Student: The target is a TonB C-terminal domain-containing protein from Xanthomonadaceae: MPMQGQMPPPRYPSAALRRGDAGDVVVRVDVDAAGNPGGVTLVQRSGSRDLDRAAMEAVRHWRFHPAQRNGQPIAGSLDIPFEFKPAQ

The starting binder is a nanobody: QLQLVETGGGLVKPGGSLRLSCVVSGFTLSNSWMAWVRQAPGKELEWVSDIYSRNNQTYYADSVKGRFTISTDNAKNTLYLQMSSLKPEDTAVYYCARIVFVPSANKTYWGQGTQVTVSS

A model of the two together, with the target as the first chain:
Amino acid sequence: MPMQGQMPPPRYPSAALRRGDAGDVVVRVDVDAAGNPGGVTLVQRSGSRDLDRAAMEAVRHWRFHPAQRNGQPIAGSLDIPFEFKPAQ
Amino acid sequence: QLQLVETGGGLVKPGGSLRLSCVVSGFTLSNSWMAWVRQAPGKELEWVSDIYSRNNQTYYADSVKGRFTISTDNAKNTLYLQMSSLKPEDTAVYYCARIVFVPSANKTYWGQGTQVTVSS
């Protein structure tokens, strides 16, 4: 799970905003036992590569609470939804 | 319009149990990142538990692990927090929250809060 206050939001790419690109992205992030993000893959694409890339880049700057097994931190994965909508 | 309404707070003795409910409207609970957040008197907000309802991934703060359980009932558009083994330090206003991860700044939508008081 993401740590509160350690989740800088994605930037809406300028070119995507000008084109009116919009959509939802779900990314999967591998989280190690120390809570650091590792591999990032797309679970749901937005239809815009620029938006998908922005979401993937955002999670690389996040910090996470690691998964637990029997009270011990272990590596795991987490799905994170992002919503990209022009100015609302 | 998006609304979150908490109920179930009250006065309870140490060791007791309460179940908080949050009835939601204006969004689909089944694909939502939801949280319970509490604020004790004079303290900062504490994120108690999260759930991503799409895959039932959950998180608990260390202070409540083993004592609290977050869950959803999508048919009733309701988020729950089952609290047991309550302690005086659990005394706080408890807020239901929806987190939307959006560009520029994440959005958090809050309910009005429900008071939980744990005292002899």

Where do they meet?

Tutor: The site centres on a target strand from L78 to F84, along with loop residues such as M1, P2, Y12 and W62. The binder's W33 in CDR1 and Y52 in CDR2 rest against target P81. In CDR3, F101 lies along the strand, P103 meets target Y12 and F84, and R98 forms a salt bridge with target E83. Numbering is sequential along each chain, with no antibody scheme. All structures and outcomes here are computed predictions, not laboratory measurements.

Student: What does D50E+Y59P do to the binder?

Tutor: Predicted affinity is far lower, so the starting design stays. Both CDR2 residues originally touch target M1, and Y59 also meets target H65. The mutant cannot be placed reliably. Proline may disturb the backbone and the longer glutamate may crowd the site, but their effects cannot be separated.

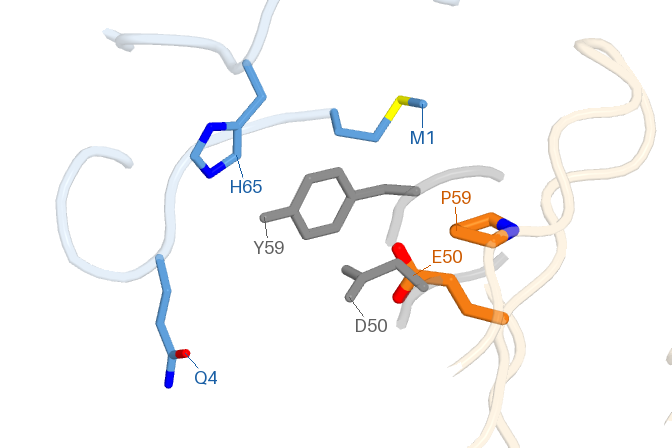
D50E+Y59P near target M1, Q4 and H65, with old side chains gray, new ones orange and target residues blue. Here and below, any dashes link polar atoms that lie close in one sampled model; the description keeps to bonds found in a majority of the models.

Student: And S104G, in CDR3?

Tutor: The modelled interface improves, making this the best design so far. Serine only grazes target P9 and P10, whereas glycine makes a backbone-to-backbone hydrogen bond with P10. Having no side chain probably lets the loop bend or approach enough to form it.

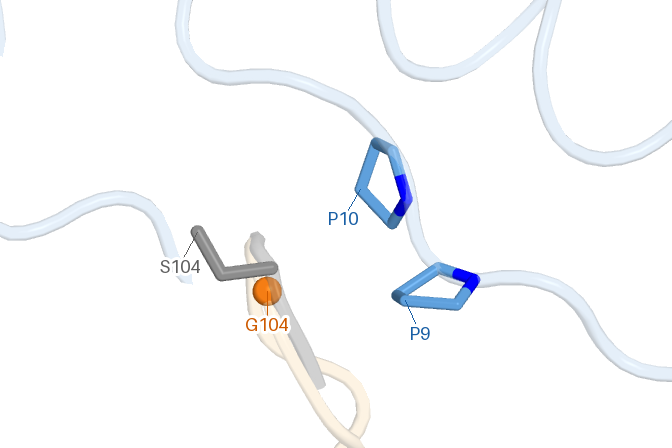
S104G beside target P9 and P10.

Student: With G104 in place, what about V100L?

Tutor: Predicted affinity is essentially unchanged, and the edit is set aside. In CDR3, valine rests against target E83, while leucine only skims it, and binder R98 loses its salt bridge to E83. The larger side chain appears to add no useful packing.

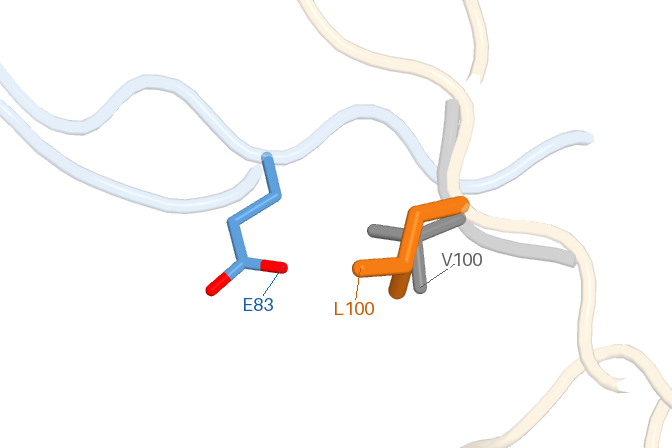
V100L beside target E83.

Student: How does R54H fare?

Tutor: It is expected to hurt, so R54 stays. This CDR2 arginine hydrogen-bonds to target Q44, while histidine finds no lasting partner. The shorter side chain probably cannot span the gap.

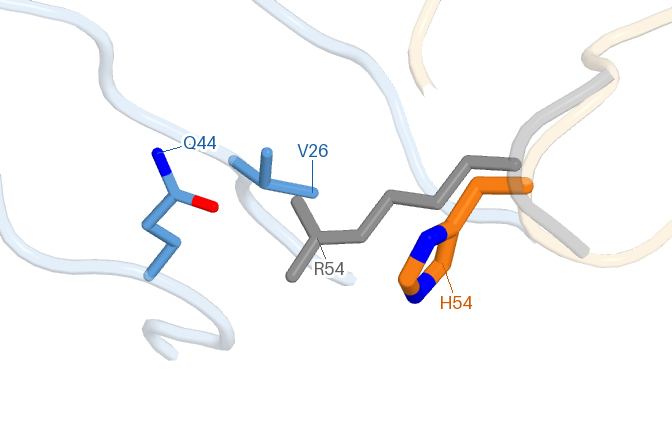
R54H with target V26 and Q44.

Student: What happens with P103M?

Tutor: The modelled interface deteriorates sharply. The CDR3 proline nestles against target P10, Y12 and F84, and with methionine the binder's placement becomes uncertain. Proline offers a compact ring to those aromatic residues and restrains its own backbone, a combination that flexible methionine presumably cannot match.

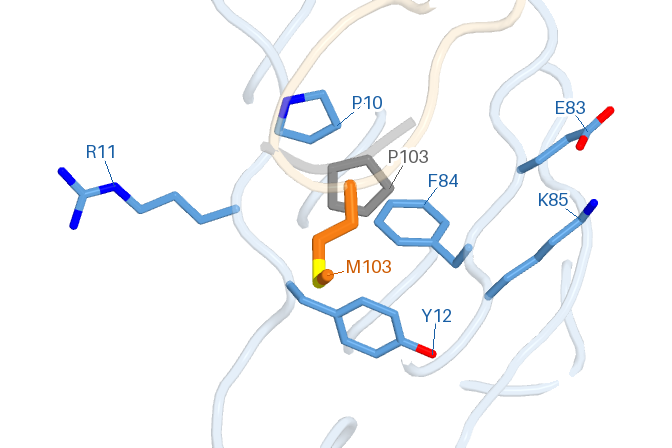
P103M among target P10, Y12, F84 and their neighbours.

Student: What about Q57Y, in CDR2?

Tutor: Predicted affinity is much lower. Glutamine lies against target L78 and hydrogen-bonds to the backbone of target D79. No dependable arrangement emerges for the mutant. A bulky, rigid tyrosine may be unable to reproduce the amide's bond so close to the strand.

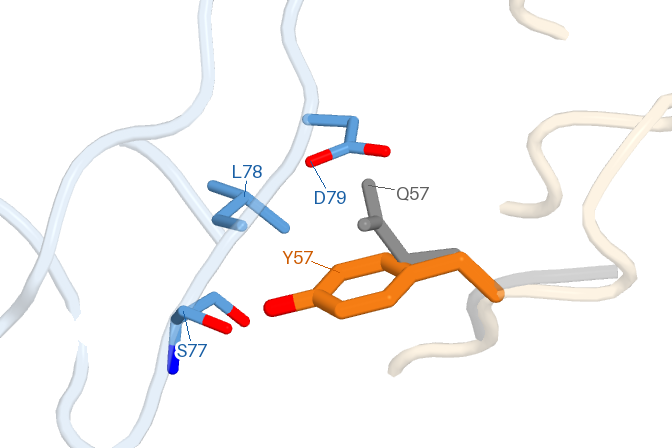
Q57Y laid onto the earlier design's pose, beside target S77, L78 and D79.

Student: And Y52F?

Tutor: This edit is expected to hurt, so Y52 remains. Phenylalanine keeps tyrosine's contacts with target D79 and P81 and even adds target V26, so the contacts do not explain the loss. The hydroxyl may simply suit the polar surroundings of D79 better.

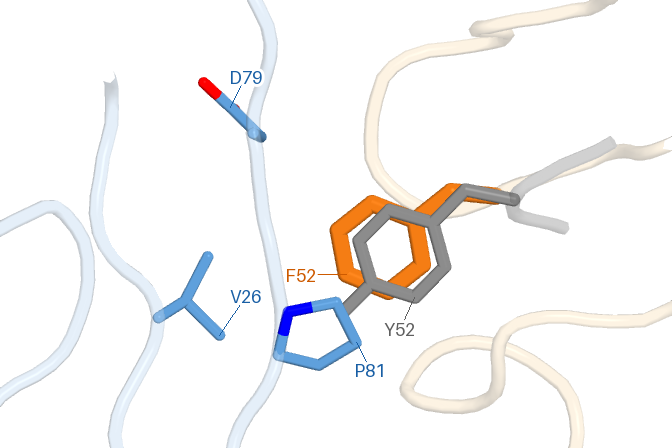
Y52F with target V26, D79 and P81.

Student: What comes of W33I+N55T?

Tutor: The modelled interface deteriorates badly. In the best design so far, W33 spans target M1, P2, I80 and P81, while N55 in CDR2 hydrogen-bonds to target D79. The mutant has no trustworthy docked position. Isoleucine probably cannot cover what the broad tryptophan ring does, though this pair alone cannot assign the blame.

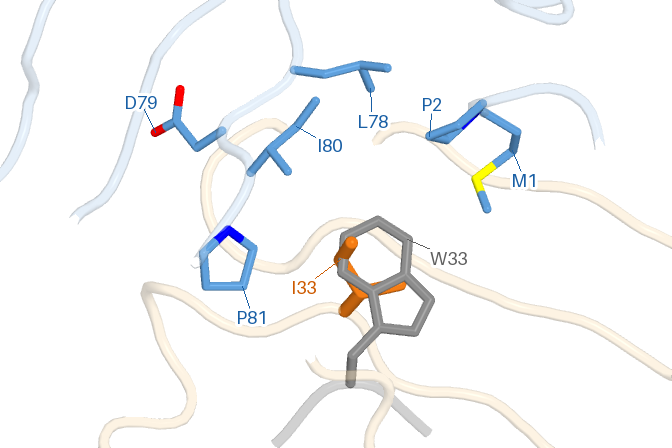
W33I among target M1, P2 and L78 to P81.

Student: How about V102P, in CDR3?

Tutor: It is expected to hurt greatly. Valine only brushes target P9, P10 and E83, yet with proline the complex is no longer predicted reliably. Those light contacts hardly explain it. Proline may distort the backbone next door, where binder F101 hydrogen-bonds to target E83.

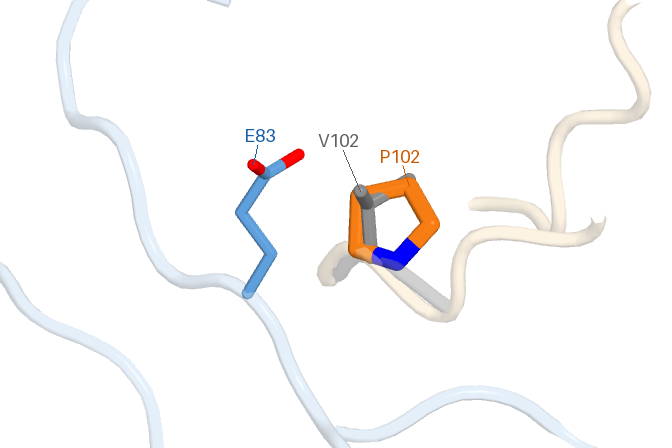
V102P beside target E83.

Student: What does R54H+P103G do?

Tutor: Predicted affinity is far lower. Beforehand, R54 bonds to target Q44 and P103 sits against target P10, Y12 and F84. Afterwards, the binder's position is unclear. R54H alone costs less, which suggests that removing the proline ring adds to the damage.

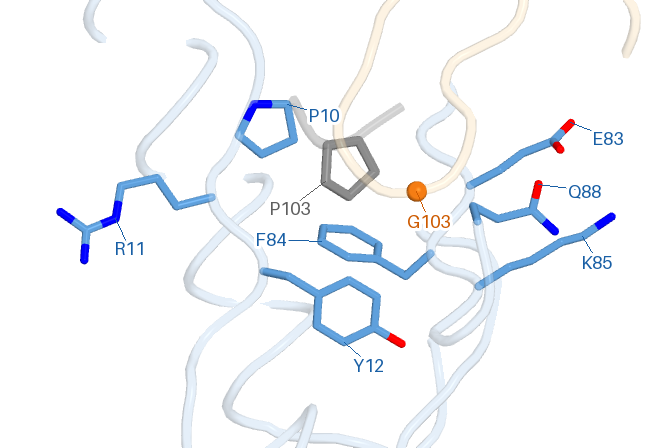
P103G laid onto the earlier design's pose, near target P10, Y12, F84 and their neighbours.

Student: And N31K+V100L?

Tutor: Predicted affinity is higher, and both edits join S104G in the best design so far. Neither asparagine nor lysine at position 31 in CDR1 touches the target consistently, and leucine again has less contact than valine with target E83. Since V100L alone is neutral, the gain seems to depend on N31K, by itself or together with leucine. The contacts do not show why.

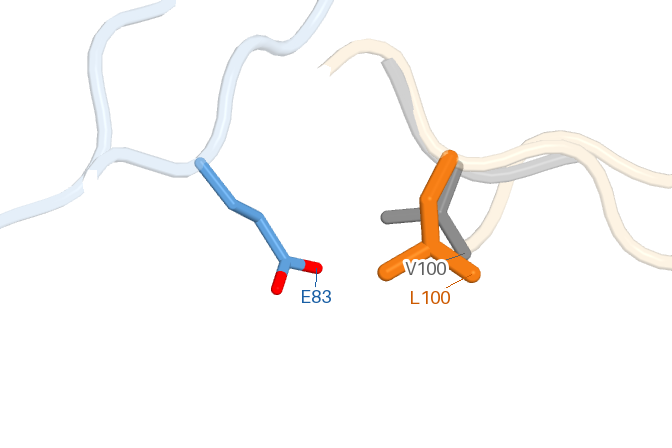
V100L next to target E83.

Student: From there, what about Y52L+L100Y?

Tutor: The modelled interface deteriorates severely, and neither edit is kept. L52 touches target L78 instead of D79 and P81, while Y100, like leucine, only skims target E83. Binder W33 loses target P81 and gains M7, and binder F101 loses target I80. Binder R54 trades its bond to target Q44 for a salt bridge with D79, and binder Q57 bonds to the backbone of target S77. This suggests a shifted fit whose new contacts do not repay the lost packing, though neither edit is isolated.

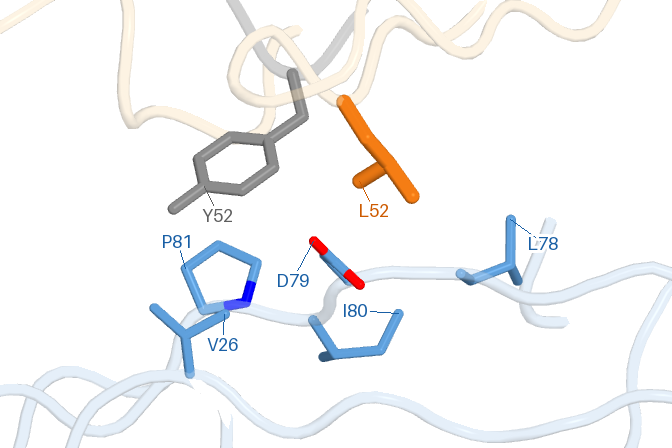
Y52L with target V26 and L78 to P81.

Student: What does N55T do by itself?

Tutor: It is expected to hurt, so N55 stays. Threonine still touches target D79 but lacks asparagine's hydrogen bond, perhaps because its hydroxyl has less reach. The loss is milder than with W33I+N55T, hinting that W33I contributes there, although the backgrounds differ.

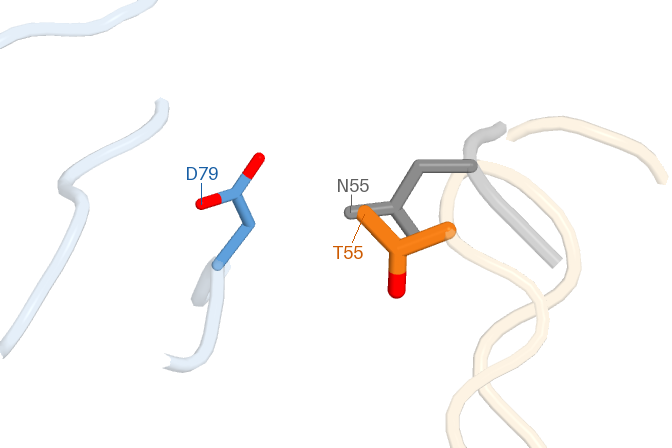
N55T beside target D79.

Student: How does F101R fare?

Tutor: Predicted affinity is much lower. Phenylalanine fits against target W62, I80, P81 and F82, while its backbone pairs with that of target E83. With arginine, no convincing complex emerges. Such a nonpolar patch probably offers little compensation for burying a charge.

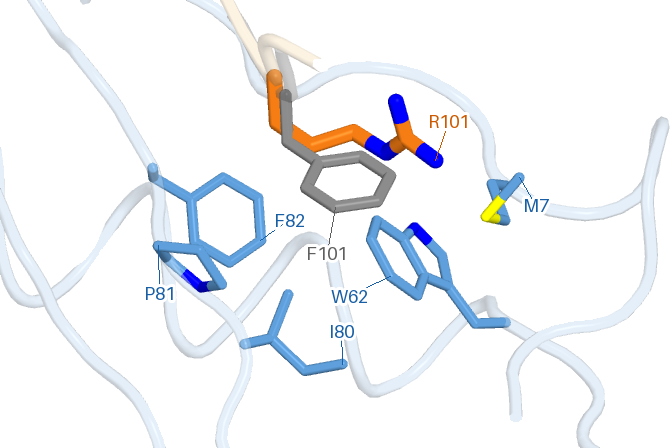
F101R among target M7, W62, I80, P81 and F82.

Student: And V102R?

Tutor: This edit is expected to help, and it is carried into the best design so far. Arginine, like valine, makes only glancing contact with target P9, P10 and E83, and binder R98 loses its salt bridge to E83. A positive charge near that glutamate may be favorable, but the contacts do not account for the gain.

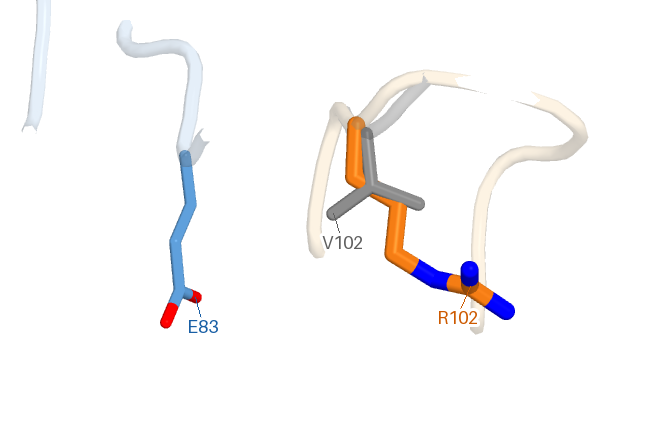
V102R beside target E83.

Student: What happens with P103Y?

Tutor: The modelled interface deteriorates greatly, so P103 stays. Tyrosine retains the contacts with target P10, Y12 and F84, and also reaches target K85 and hydrogen-bonds to its backbone. Since extra contact does not rescue it, proline's shape or rigidity is likely what matters.

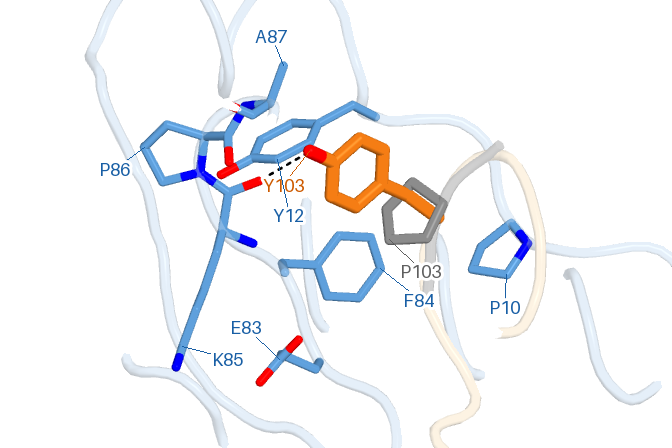
P103Y with target P10, Y12 and E83 to A87.

Student: What about Y52F+P103G?

Tutor: Predicted affinity is far lower, and the pair is dropped. F52 still meets target D79 and P81. G103 gives up proline's contacts with target P10, Y12 and F84 for a backbone hydrogen bond with E83, and binder W33 loses target P81. Y52F alone hurts less on an earlier background, so glycine probably adds to the loss, perhaps by loosening the loop.

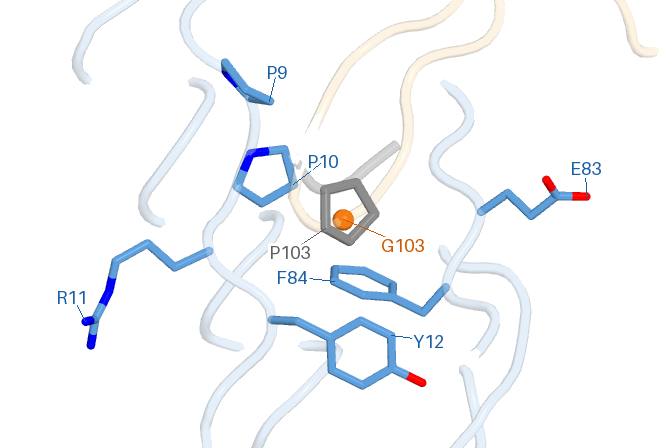
P103G with target P9 to Y12, E83 and F84.

Student: Which design comes out best overall?

Tutor: The one carrying N31K+V100L+V102R+S104G. Its predicted affinity is far higher than the starting design's, and its interface is modelled with confidence. Its sequence is: QLQLVETGGGLVKPGGSLRLSCVVSGFTLSKSWMAWVRQAPGKELEWVSDIYSRNNQTYYADSVKGRFTISTDNAKNTLYLQMSSLKPEDTAVYYCARILFRPGANKTYWGQGTQVTVSS

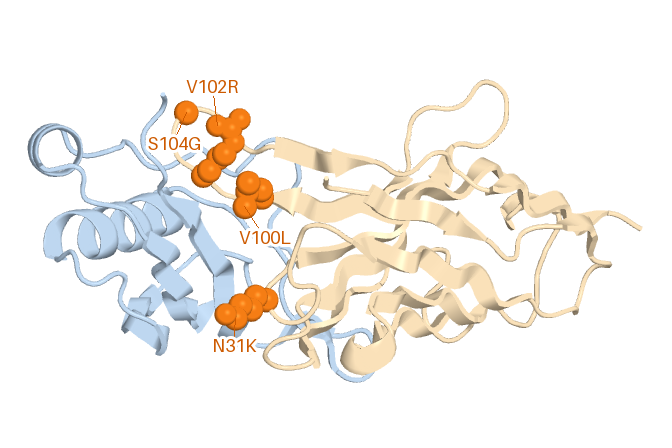
The whole final complex, with the target pale blue, the binder pale orange and side chains that differ from the start as orange spheres.

Student: So what does this target want from a binder?

Tutor: The predictions favor rings against its strand and the nearby loops. Binder F101 supplies an aromatic side chain for the nonpolar patch around target W62, I80 and F82. At binder position 103, against target P10, Y12 and F84, proline beats every replacement tried. Position 52 prefers tyrosine, even over phenylalanine. Binder W33 and Y59 cover the target's N-terminus and seem worth keeping, though that evidence comes from paired edits.

Around this core, the predictions favor keeping the polar side chains of CDR2: arginine at 54, and the amides N55 and Q57, which hydrogen-bond to target D79. The room for improvement lies at binder positions with little initial contact. Glycine is favored at 104, arginine at 102 and apparently lysine at 31, while 100 tolerates valine or leucine.

The things to avoid are arginine in place of F101, proline at 102, a bulky ring at 57, and shorter polar side chains that lose their hydrogen bonds. An added contact is not expected to help if it comes at the cost of the core's fit.